Designing an antibody Fv against a MerR-family regulator

The starting design is an antibody Fv, a paired heavy and light variable domain, set against a MerR-family transcriptional regulator from Sphingobacteriaceae. All structures and binding outcomes here are a model's predictions, not measurements.

Target sequence, possibly one domain of the protein: MATEELIKATVFCTYHEIDYSFILLLEESGLLDLQLVEEEKFISHSQLQQLEQMTRLHQDLEINIAGIDAIVNLLQRMQEMREEMESMKNKLHFYE

Starting design: VH: DVQLQESGPSLVKPSQTLSLTCSVTGDSVSSRHWSWIRKFPGNRLEYMGFVRNNGRTYYNPSLKSRISITRDTSKNQYYLDLNSVTTEDTATYYCANYLLDYWGQGTLVTVSA VL: DIVLTQSPATLSVTPGNSVSLSCRASQSIDNVLHWYQQKSHESPRLLIKYADELESGIPSRFSGSGSGTDFTLSINSVETEDFGMYFCQQSFQTPSTFGGGTKLEIK

Backbone model:
Amino acid sequence: MATEELIKATVFCTYHEIDYSFILLLEESGLLDLQLVEEEKFISHSQLQQLEQMTRLHQDLEINIAGIDAIVNLLQRMQEMREEMESMKNKLHFYE
Amino acid sequence: DVQLQESGPSLVKPSQTLSLTCSVTGDSVSSRHWSWIRKFPGNRLEYMGFVRNNGRTYYNPSLKSRISITRDTSKNQYYLDLNSVTTEDTATYYCANYLLDYWGQGTLVTVSA
Amino acid sequence: DIVLTQSPATLSVTPGNSVSLSCRASQSIDNVLHWYQQKSHESPRLLIKYADELESGIPSRFSGSGSGTDFTLSINSVETEDFGMYFCQQSFQTPSTFGGGTKLEIK
């Protein structure tokens, strides 16, 4: 099993020019998982795309943590509905 | 390398607006966040605020009703306006990038009647 | 606002000796504290970022340590060019804040 790549939370904040406290607030709200390695906090590569989206919502649109949480949940529900619709469409074709 | 240069008046009268310009070379004003910091007599540093790469701003609450930071992307410059100054605004003013690893040389602004 | 308290206010040292400068934060800022040197008539120069990461081009006699609320800048075998002001700065939370500074002077 390949080891998942990690990036320091401080490196992410430096690159995106954001407050470190924003990262901690995302973790506190359940929107981000941080891994503690040798007293440094790291972000898994698999989370970067969503984290970058949440960062843009915060920086570009000034959406607070509560708003980001709502948006992420809404997007997840929409994706689940889309997948359900595709499943029902596939079942219908199966009986044809 | 990024270089920053402050320019503006060195003397401002009380109640007037202090206006400074930061000229940026080596990077685009529209690609990064850019800051203003000042150092008072006695070596106290104060972070004044910044302008984001998208033009939105943050102002230190201690200055919020008086401060304005703007930019002109065509000139690759950003600006500080501080309204209603008093002698307590006498300081050396610095422009810097958001990360504070590149600083201008600083410009002393004296507020005096 | 996060208050950074530096001590001592002034530190007198004979070149060749080692010193430590203290910065204390009013709340935990993890390792998001940076150290600057400022000599007379110059702009601040970044020495250490994120508590212990030496900036490129800075002599290895400078080192940093600490996490949470207590931070230390150490200068091993002080040289005459090291005299001046030293500031800590946090970028953990906006607004960024600075300590009151420590003046390092010749004894």

Residues are numbered sequentially along each chain, not by an antibody scheme. Both chains meet an acidic target loop, with heavy-chain Arg32, His33 and Tyr98 around its Glu17 and light-chain Thr94 at its Asp19. The light chain also covers the target's helical Thr10, Thr14, Tyr20, Ser21 and Leu24 and reaches its strand residues Lys8, Glu40 and Lys41. The heavy chain extends to the target's Gln59, Asp60 and Glu62. Each variant is compared with the working design, the best one so far.

1. What comes of aspartate in place of heavy-chain Asn54, in CDR-H2? The calculation strongly disfavors it, and the starting design stays. The asparagine only grazes the target's Gln59 and Asp60, yet the variant has no reliable binding pose. Aspartate keeps the shape but adds a negative charge, which Asp60 probably repels.

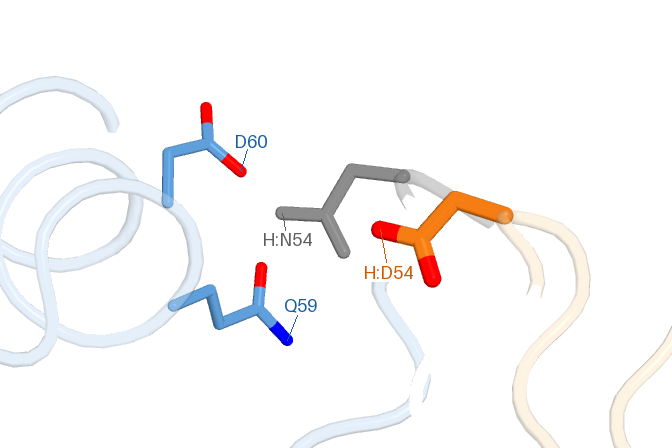
Aspartate in place of heavy-chain Asn54 near the target's Gln59 and Asp60, with the old side chain gray, the new one orange and target residues blue. Only one of the repeated predictions is pictured each time, with dashes for its possible hydrogen bonds; the text counts only contacts that most of the models share.

2. How does leucine fare in place of light-chain Asn31, in CDR-L1? It scores above the starting design and is carried forward. The asparagine's hydrogen bond to the target's Glu40 gives way to packing against that residue. Glutamate has a short hydrocarbon stem, and covering it may be worth more than the hydrogen bond. The gain comes even though light-chain Glu53 now lies near the like-charged Glu40.

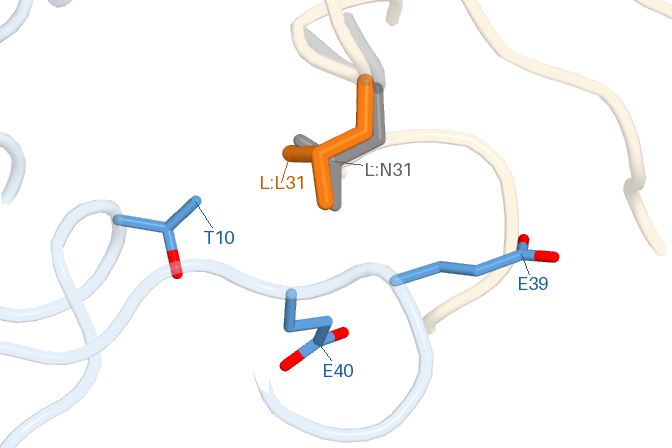
Leucine in place of light-chain Asn31, with the target's Thr10, Glu39 and Glu40.

3. What about glutamate in place of heavy-chain Arg52, in CDR-H2? This is predicted to destabilize the complex severely and is set aside. The arginine makes only faint contact with the target's Gln59 and Glu62, but with glutamate the model cannot place the antibody with any certainty. Reversing the charge plausibly turns attraction to this acidic patch into repulsion, which needs no close contact.

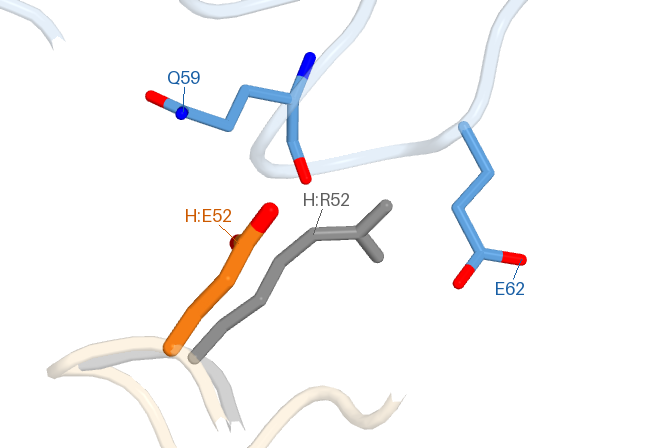
Glutamate in place of heavy-chain Arg52, laid onto the earlier design's pose, with the target's Gln59 and Glu62.

4. What happens with isoleucine in place of light-chain Val32, in CDR-L1? The variant is inferior by the score, so valine stays. Both residues rest against the target's Tyr20, but the salt bridge from light-chain Asp30 to the target's Lys41 disappears. The extra carbon may nudge the loop out of position.

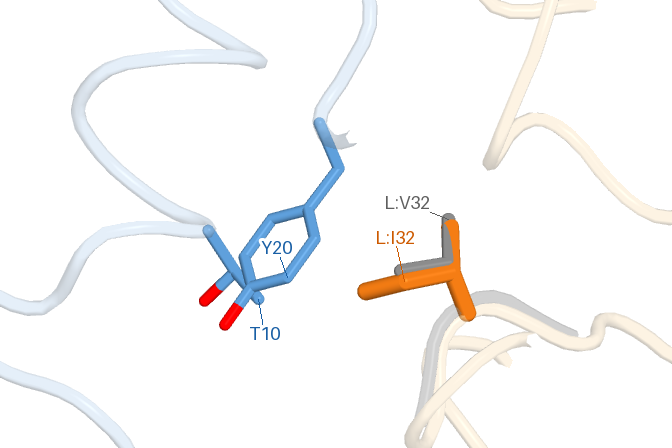
Isoleucine in place of light-chain Val32, with the target's Thr10 and Tyr20.

5. How does the model judge phenylalanine in place of heavy-chain Tyr98, in CDR-H3? It scores far below the working design and is dropped. Tyrosine lies against the target's Glu17 and hydrogen-bonds to its Asp19, while the variant yields no dependable pose. Removing the hydroxyl makes the side chain both shorter and wholly nonpolar, and either change could matter beside this acidic loop.

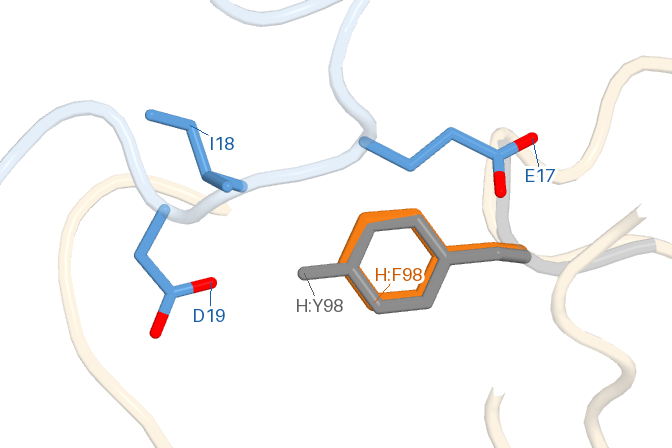
Phenylalanine in place of heavy-chain Tyr98, with the target's Glu17, Ile18 and Asp19.

6. What follows from tyrosine in place of light-chain Phe92, in CDR-L3? The calculation heavily disfavors it, and phenylalanine remains. Phe92 nestles against the target's Tyr20, Ser21 and Leu24, and its backbone forms hydrogen bonds with the first two. With tyrosine, the pose becomes uncertain. The added hydroxyl may lack room or a polar partner here, and shifting the ring could disturb the backbone bonds too.

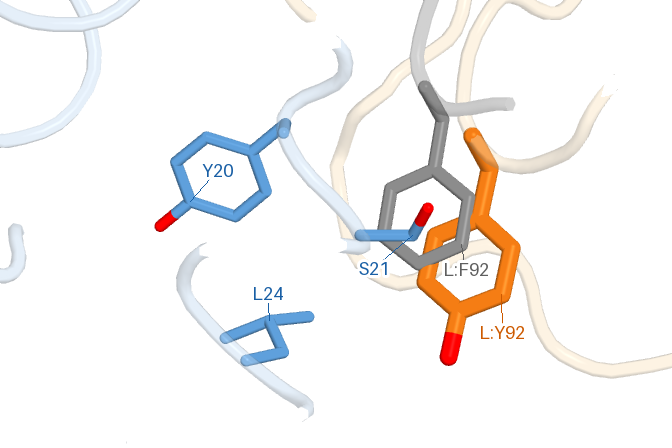
Tyrosine in place of light-chain Phe92, with the target's Tyr20, Ser21 and Leu24.

7. What does valine do in place of heavy-chain Tyr98? It is far inferior by the score and is not kept. No credible pose emerges. A short, branched side chain probably cannot reproduce the ring's broad contact with the target's Glu17, and it has no polar group to offer the acidic loop.

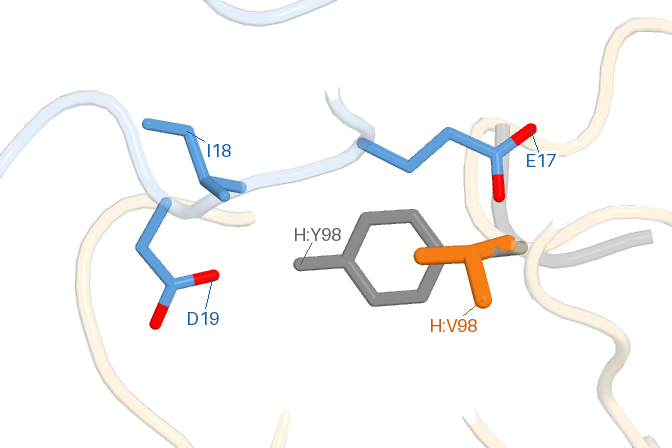
Valine in place of heavy-chain Tyr98, with the target's Glu17, Ile18 and Asp19.

8. How about lysine in place of heavy-chain Arg56, in CDR-H2? It scores about level with the working design, which keeps arginine. Lysine retains the hydrogen bond to the backbone of the target's Asp60 but gives up the salt bridge with its Glu62. That pairing seems dispensable, at least while a long, positive side chain remains.

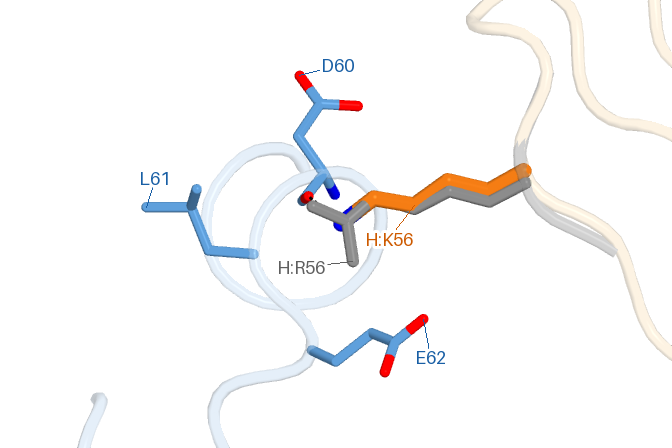
Lysine in place of heavy-chain Arg56, with the target's Asp60, Leu61 and Glu62.

9. What is the result of aspartate in place of heavy-chain Tyr98? The mutation is predicted to destabilize the complex greatly, so tyrosine stays. The model finds no convincing arrangement of the partners. Aspartate removes the ring and would bring a negative charge toward the target's Glu17 and Asp19, so lost packing and repulsion may both contribute.

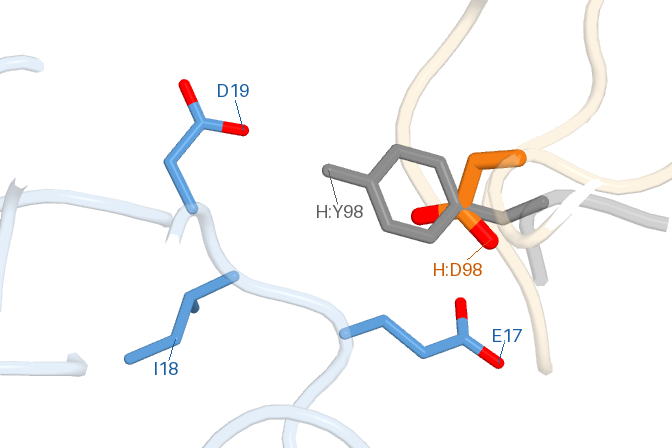
Aspartate in place of heavy-chain Tyr98, with the target's Glu17, Ile18 and Asp19.

10. How does leucine perform in place of light-chain Tyr50, in CDR-L2? It scores well below the working design and is discarded. Tyrosine spans a turn of target helix, leaning on Thr10 and hydrogen-bonding to Thr14, whereas the leucine variant has no trustworthy pose. Leucine lacks both the flat ring and the hydroxyl, and this variant cannot show which matters more.

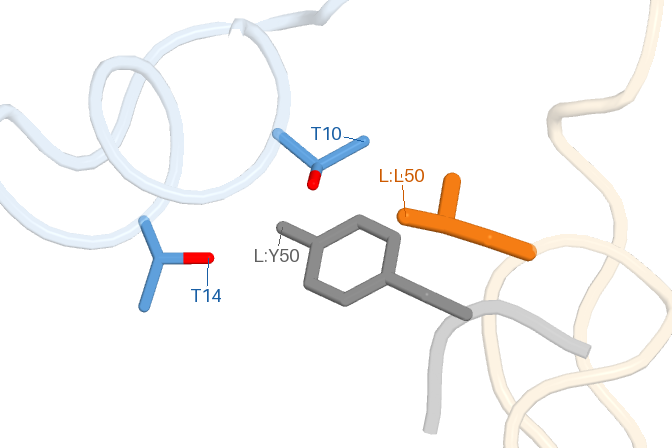
Leucine in place of light-chain Tyr50, with the target's Thr10 and Thr14.

11. What comes of proline in place of light-chain Val32? It is sharply disfavored by the calculation, and valine is retained. Proline still contacts the target's Tyr20, but neighboring light-chain Leu31 loses its packing on the target's Glu40. As with isoleucine, the lost contact belongs to a nearby residue, suggesting that valine helps set the shape of CDR-L1.

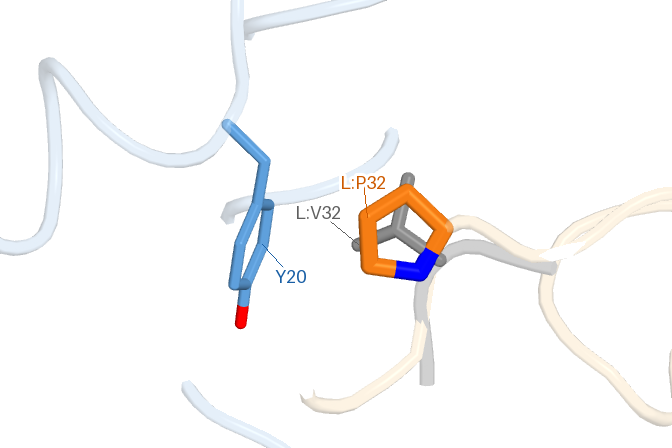
Proline in place of light-chain Val32, with the target's Tyr20.

12. What about isoleucine in place of light-chain Ser91, in CDR-L3? The variant is greatly inferior by the score and goes no further. Either residue only skims the target's Asp19 and Tyr20, and the changes appear elsewhere. Heavy-chain Arg52 gains packing on the target's Gln59, but heavy-chain Arg32 leaves the target's Glu17, heavy-chain His33 loses its hydrogen bond to Gln59, and light-chain Asp30 loses its salt bridge to the target's Lys41. The added bulk may shift the surrounding loops.

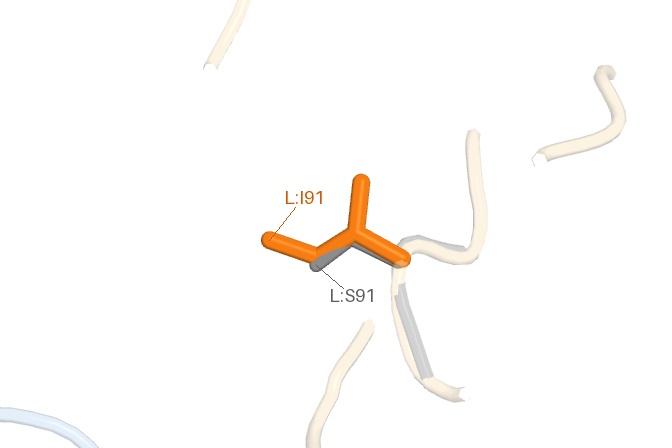
Isoleucine in place of light-chain Ser91, with no target residue close enough to be drawn.

13. What happens with asparagine in place of heavy-chain Leu99, in CDR-H3? It is predicted to stabilize the complex and joins light-chain Leu31 in the working design. Leucine simply rests on the target's Thr14, whereas asparagine hydrogen-bonds to that residue's backbone. Light-chain Tyr50 also gains a hydrogen bond to the backbone of the target's Thr10. An amide of similar size to leucine seems to suit the helix's accessible polar groups.

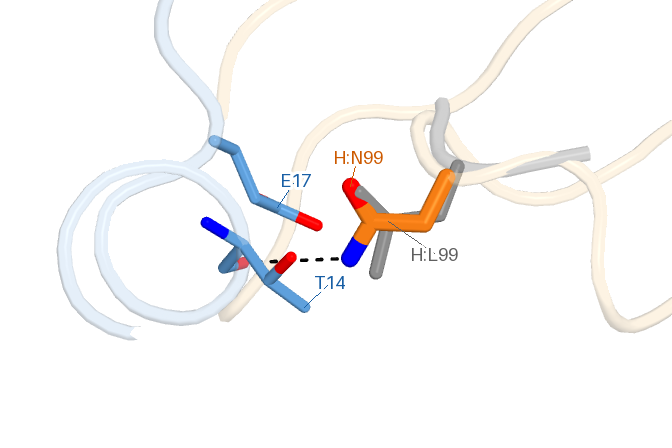
Asparagine in place of heavy-chain Leu99, with the target's Thr14 and Glu17.

14. How does glutamine fare in place of heavy-chain His33, in CDR-H1? The calculation is essentially neutral, and histidine stays. Glutamine preserves the packing on the target's Glu17, the hydrogen bond from its own backbone to that residue, and the hydrogen bond to the target's Gln59. It adds a bond to the backbone of Glu17, but the contacts do not explain why this brings no gain.

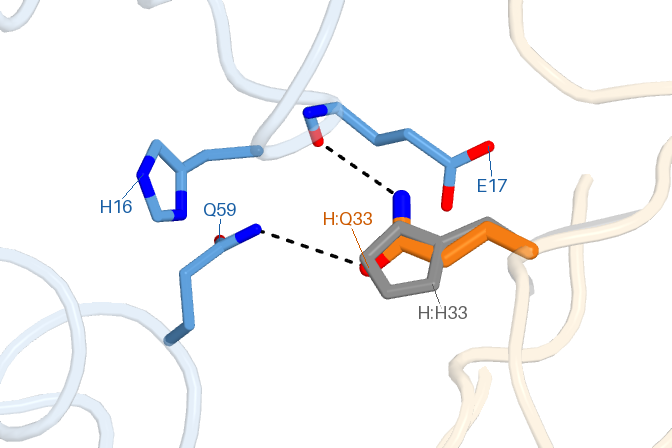
Glutamine in place of heavy-chain His33, with the target's His16, Glu17 and Gln59.

15. And asparagine in place of heavy-chain His33? It scores about the same as the working design, which is unchanged. The shorter amide loses the hydrogen bond to the target's Gln59 but keeps the packing and backbone hydrogen bond with its Glu17. All three residues tried here share those two contacts, which may be what counts.

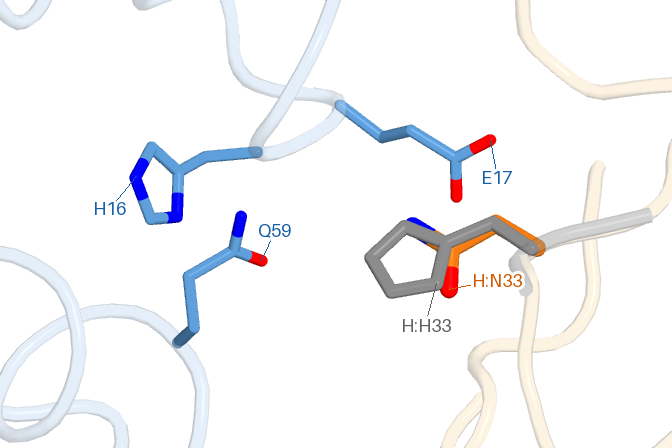
Asparagine in place of heavy-chain His33, with the target's His16, Glu17 and Gln59.

16. What does serine do in place of heavy-chain Asn99? It scores far below the working design, so asparagine remains. The hydrogen bond to the backbone of the target's Thr14 is lost, and serine scarcely reaches that residue. The salt bridge from light-chain Asp30 to the target's Lys41 also goes. Serine appears too short either to bond like asparagine or to pack like leucine.

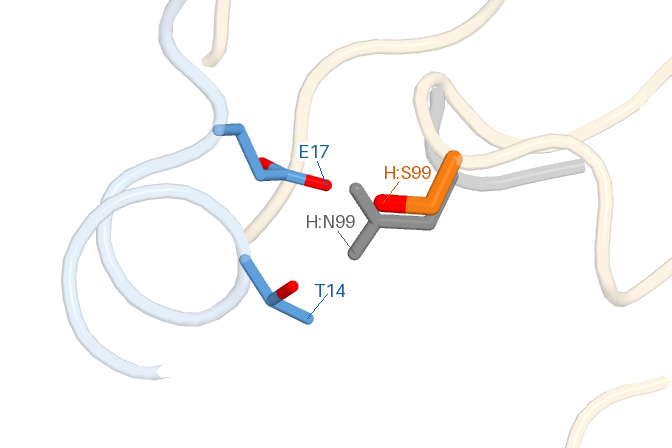
Serine in place of heavy-chain Asn99, with the target's Thr14 and Glu17.

17. How does the model judge tryptophan in place of heavy-chain Tyr98? The calculation favors it, and it enters the working design. The hydrogen bond to the target's Asp19 is gone, but the larger ring system packs against both Glu17 and Ile18 of that loop. Heavy-chain Arg56 also gains packing on the target's Asp60. The Asp19 bond is thus not essential. Broader packing may replace it, something phenylalanine, valine and aspartate presumably cannot supply.

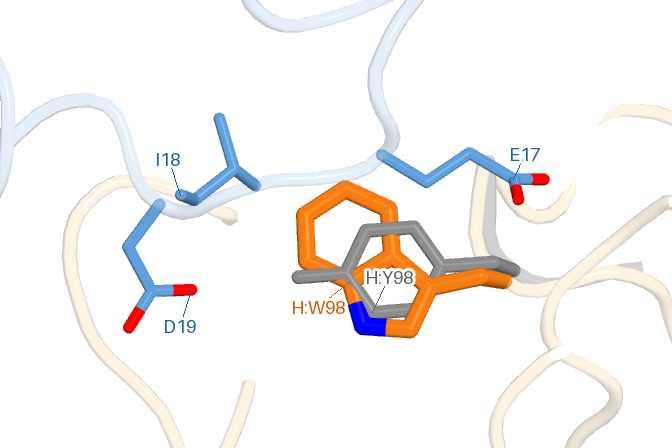
Tryptophan in place of heavy-chain Tyr98, with the target's Glu17, Ile18 and Asp19.

The best design overall carries light-chain Leu31, heavy-chain Asn99 and heavy-chain Trp98. It scores far above the starting design, and its interface is modelled with confidence.

Final design: VH: DVQLQESGPSLVKPSQTLSLTCSVTGDSVSSRHWSWIRKFPGNRLEYMGFVRNNGRTYYNPSLKSRISITRDTSKNQYYLDLNSVTTEDTATYYCANWNLDYWGQGTLVTVSA VL: DIVLTQSPATLSVTPGNSVSLSCRASQSIDLVLHWYQQKSHESPRLLIKYADELESGIPSRFSGSGSGTDFTLSINSVETEDFGMYFCQQSFQTPSTFGGGTKLEIK

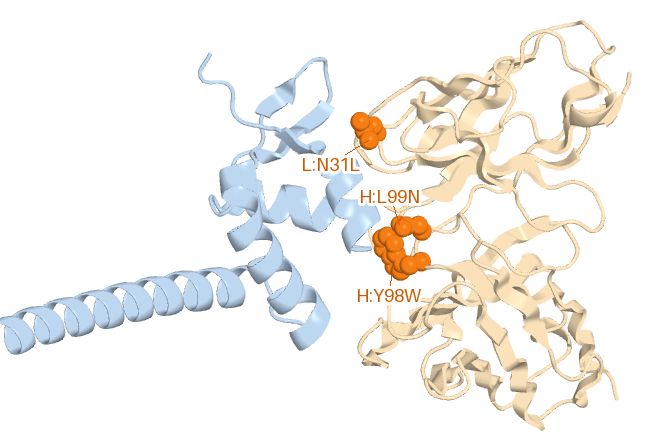
The whole final complex, with the target pale blue, the binder pale orange and the side chains that differ from the start as orange spheres.

What does this target want from a binder? The predictions favor aromatic side chains at three positions: tryptophan at heavy-chain 98 over the target's Glu17 and Ile18, phenylalanine at light-chain 92 against its Tyr20, Ser21 and Leu24, and tyrosine at light-chain 50 along its Thr10 and Thr14. They also favor asparagine at heavy-chain 99, reaching the backbone of the target's Thr14, and leucine at light-chain 31, against its Glu40. Heavy-chain 33 tolerates histidine, glutamine or asparagine, and heavy-chain 56 takes arginine or lysine.

The predictions argue against acidic residues at heavy-chain 52, 54 and 98, which face acidic parts of the target. In the final model, heavy-chain Arg52 forms a salt bridge with the target's Glu62 and heavy-chain Asn54 hydrogen-bonds to its Asp60. Shortening heavy-chain 98 or 99 is disfavored, as is adding a hydroxyl to light-chain Phe92. Light-chain Val32 and Ser91 are best left small and unchanged, since each replacement tried costs modelled contacts elsewhere in the interface.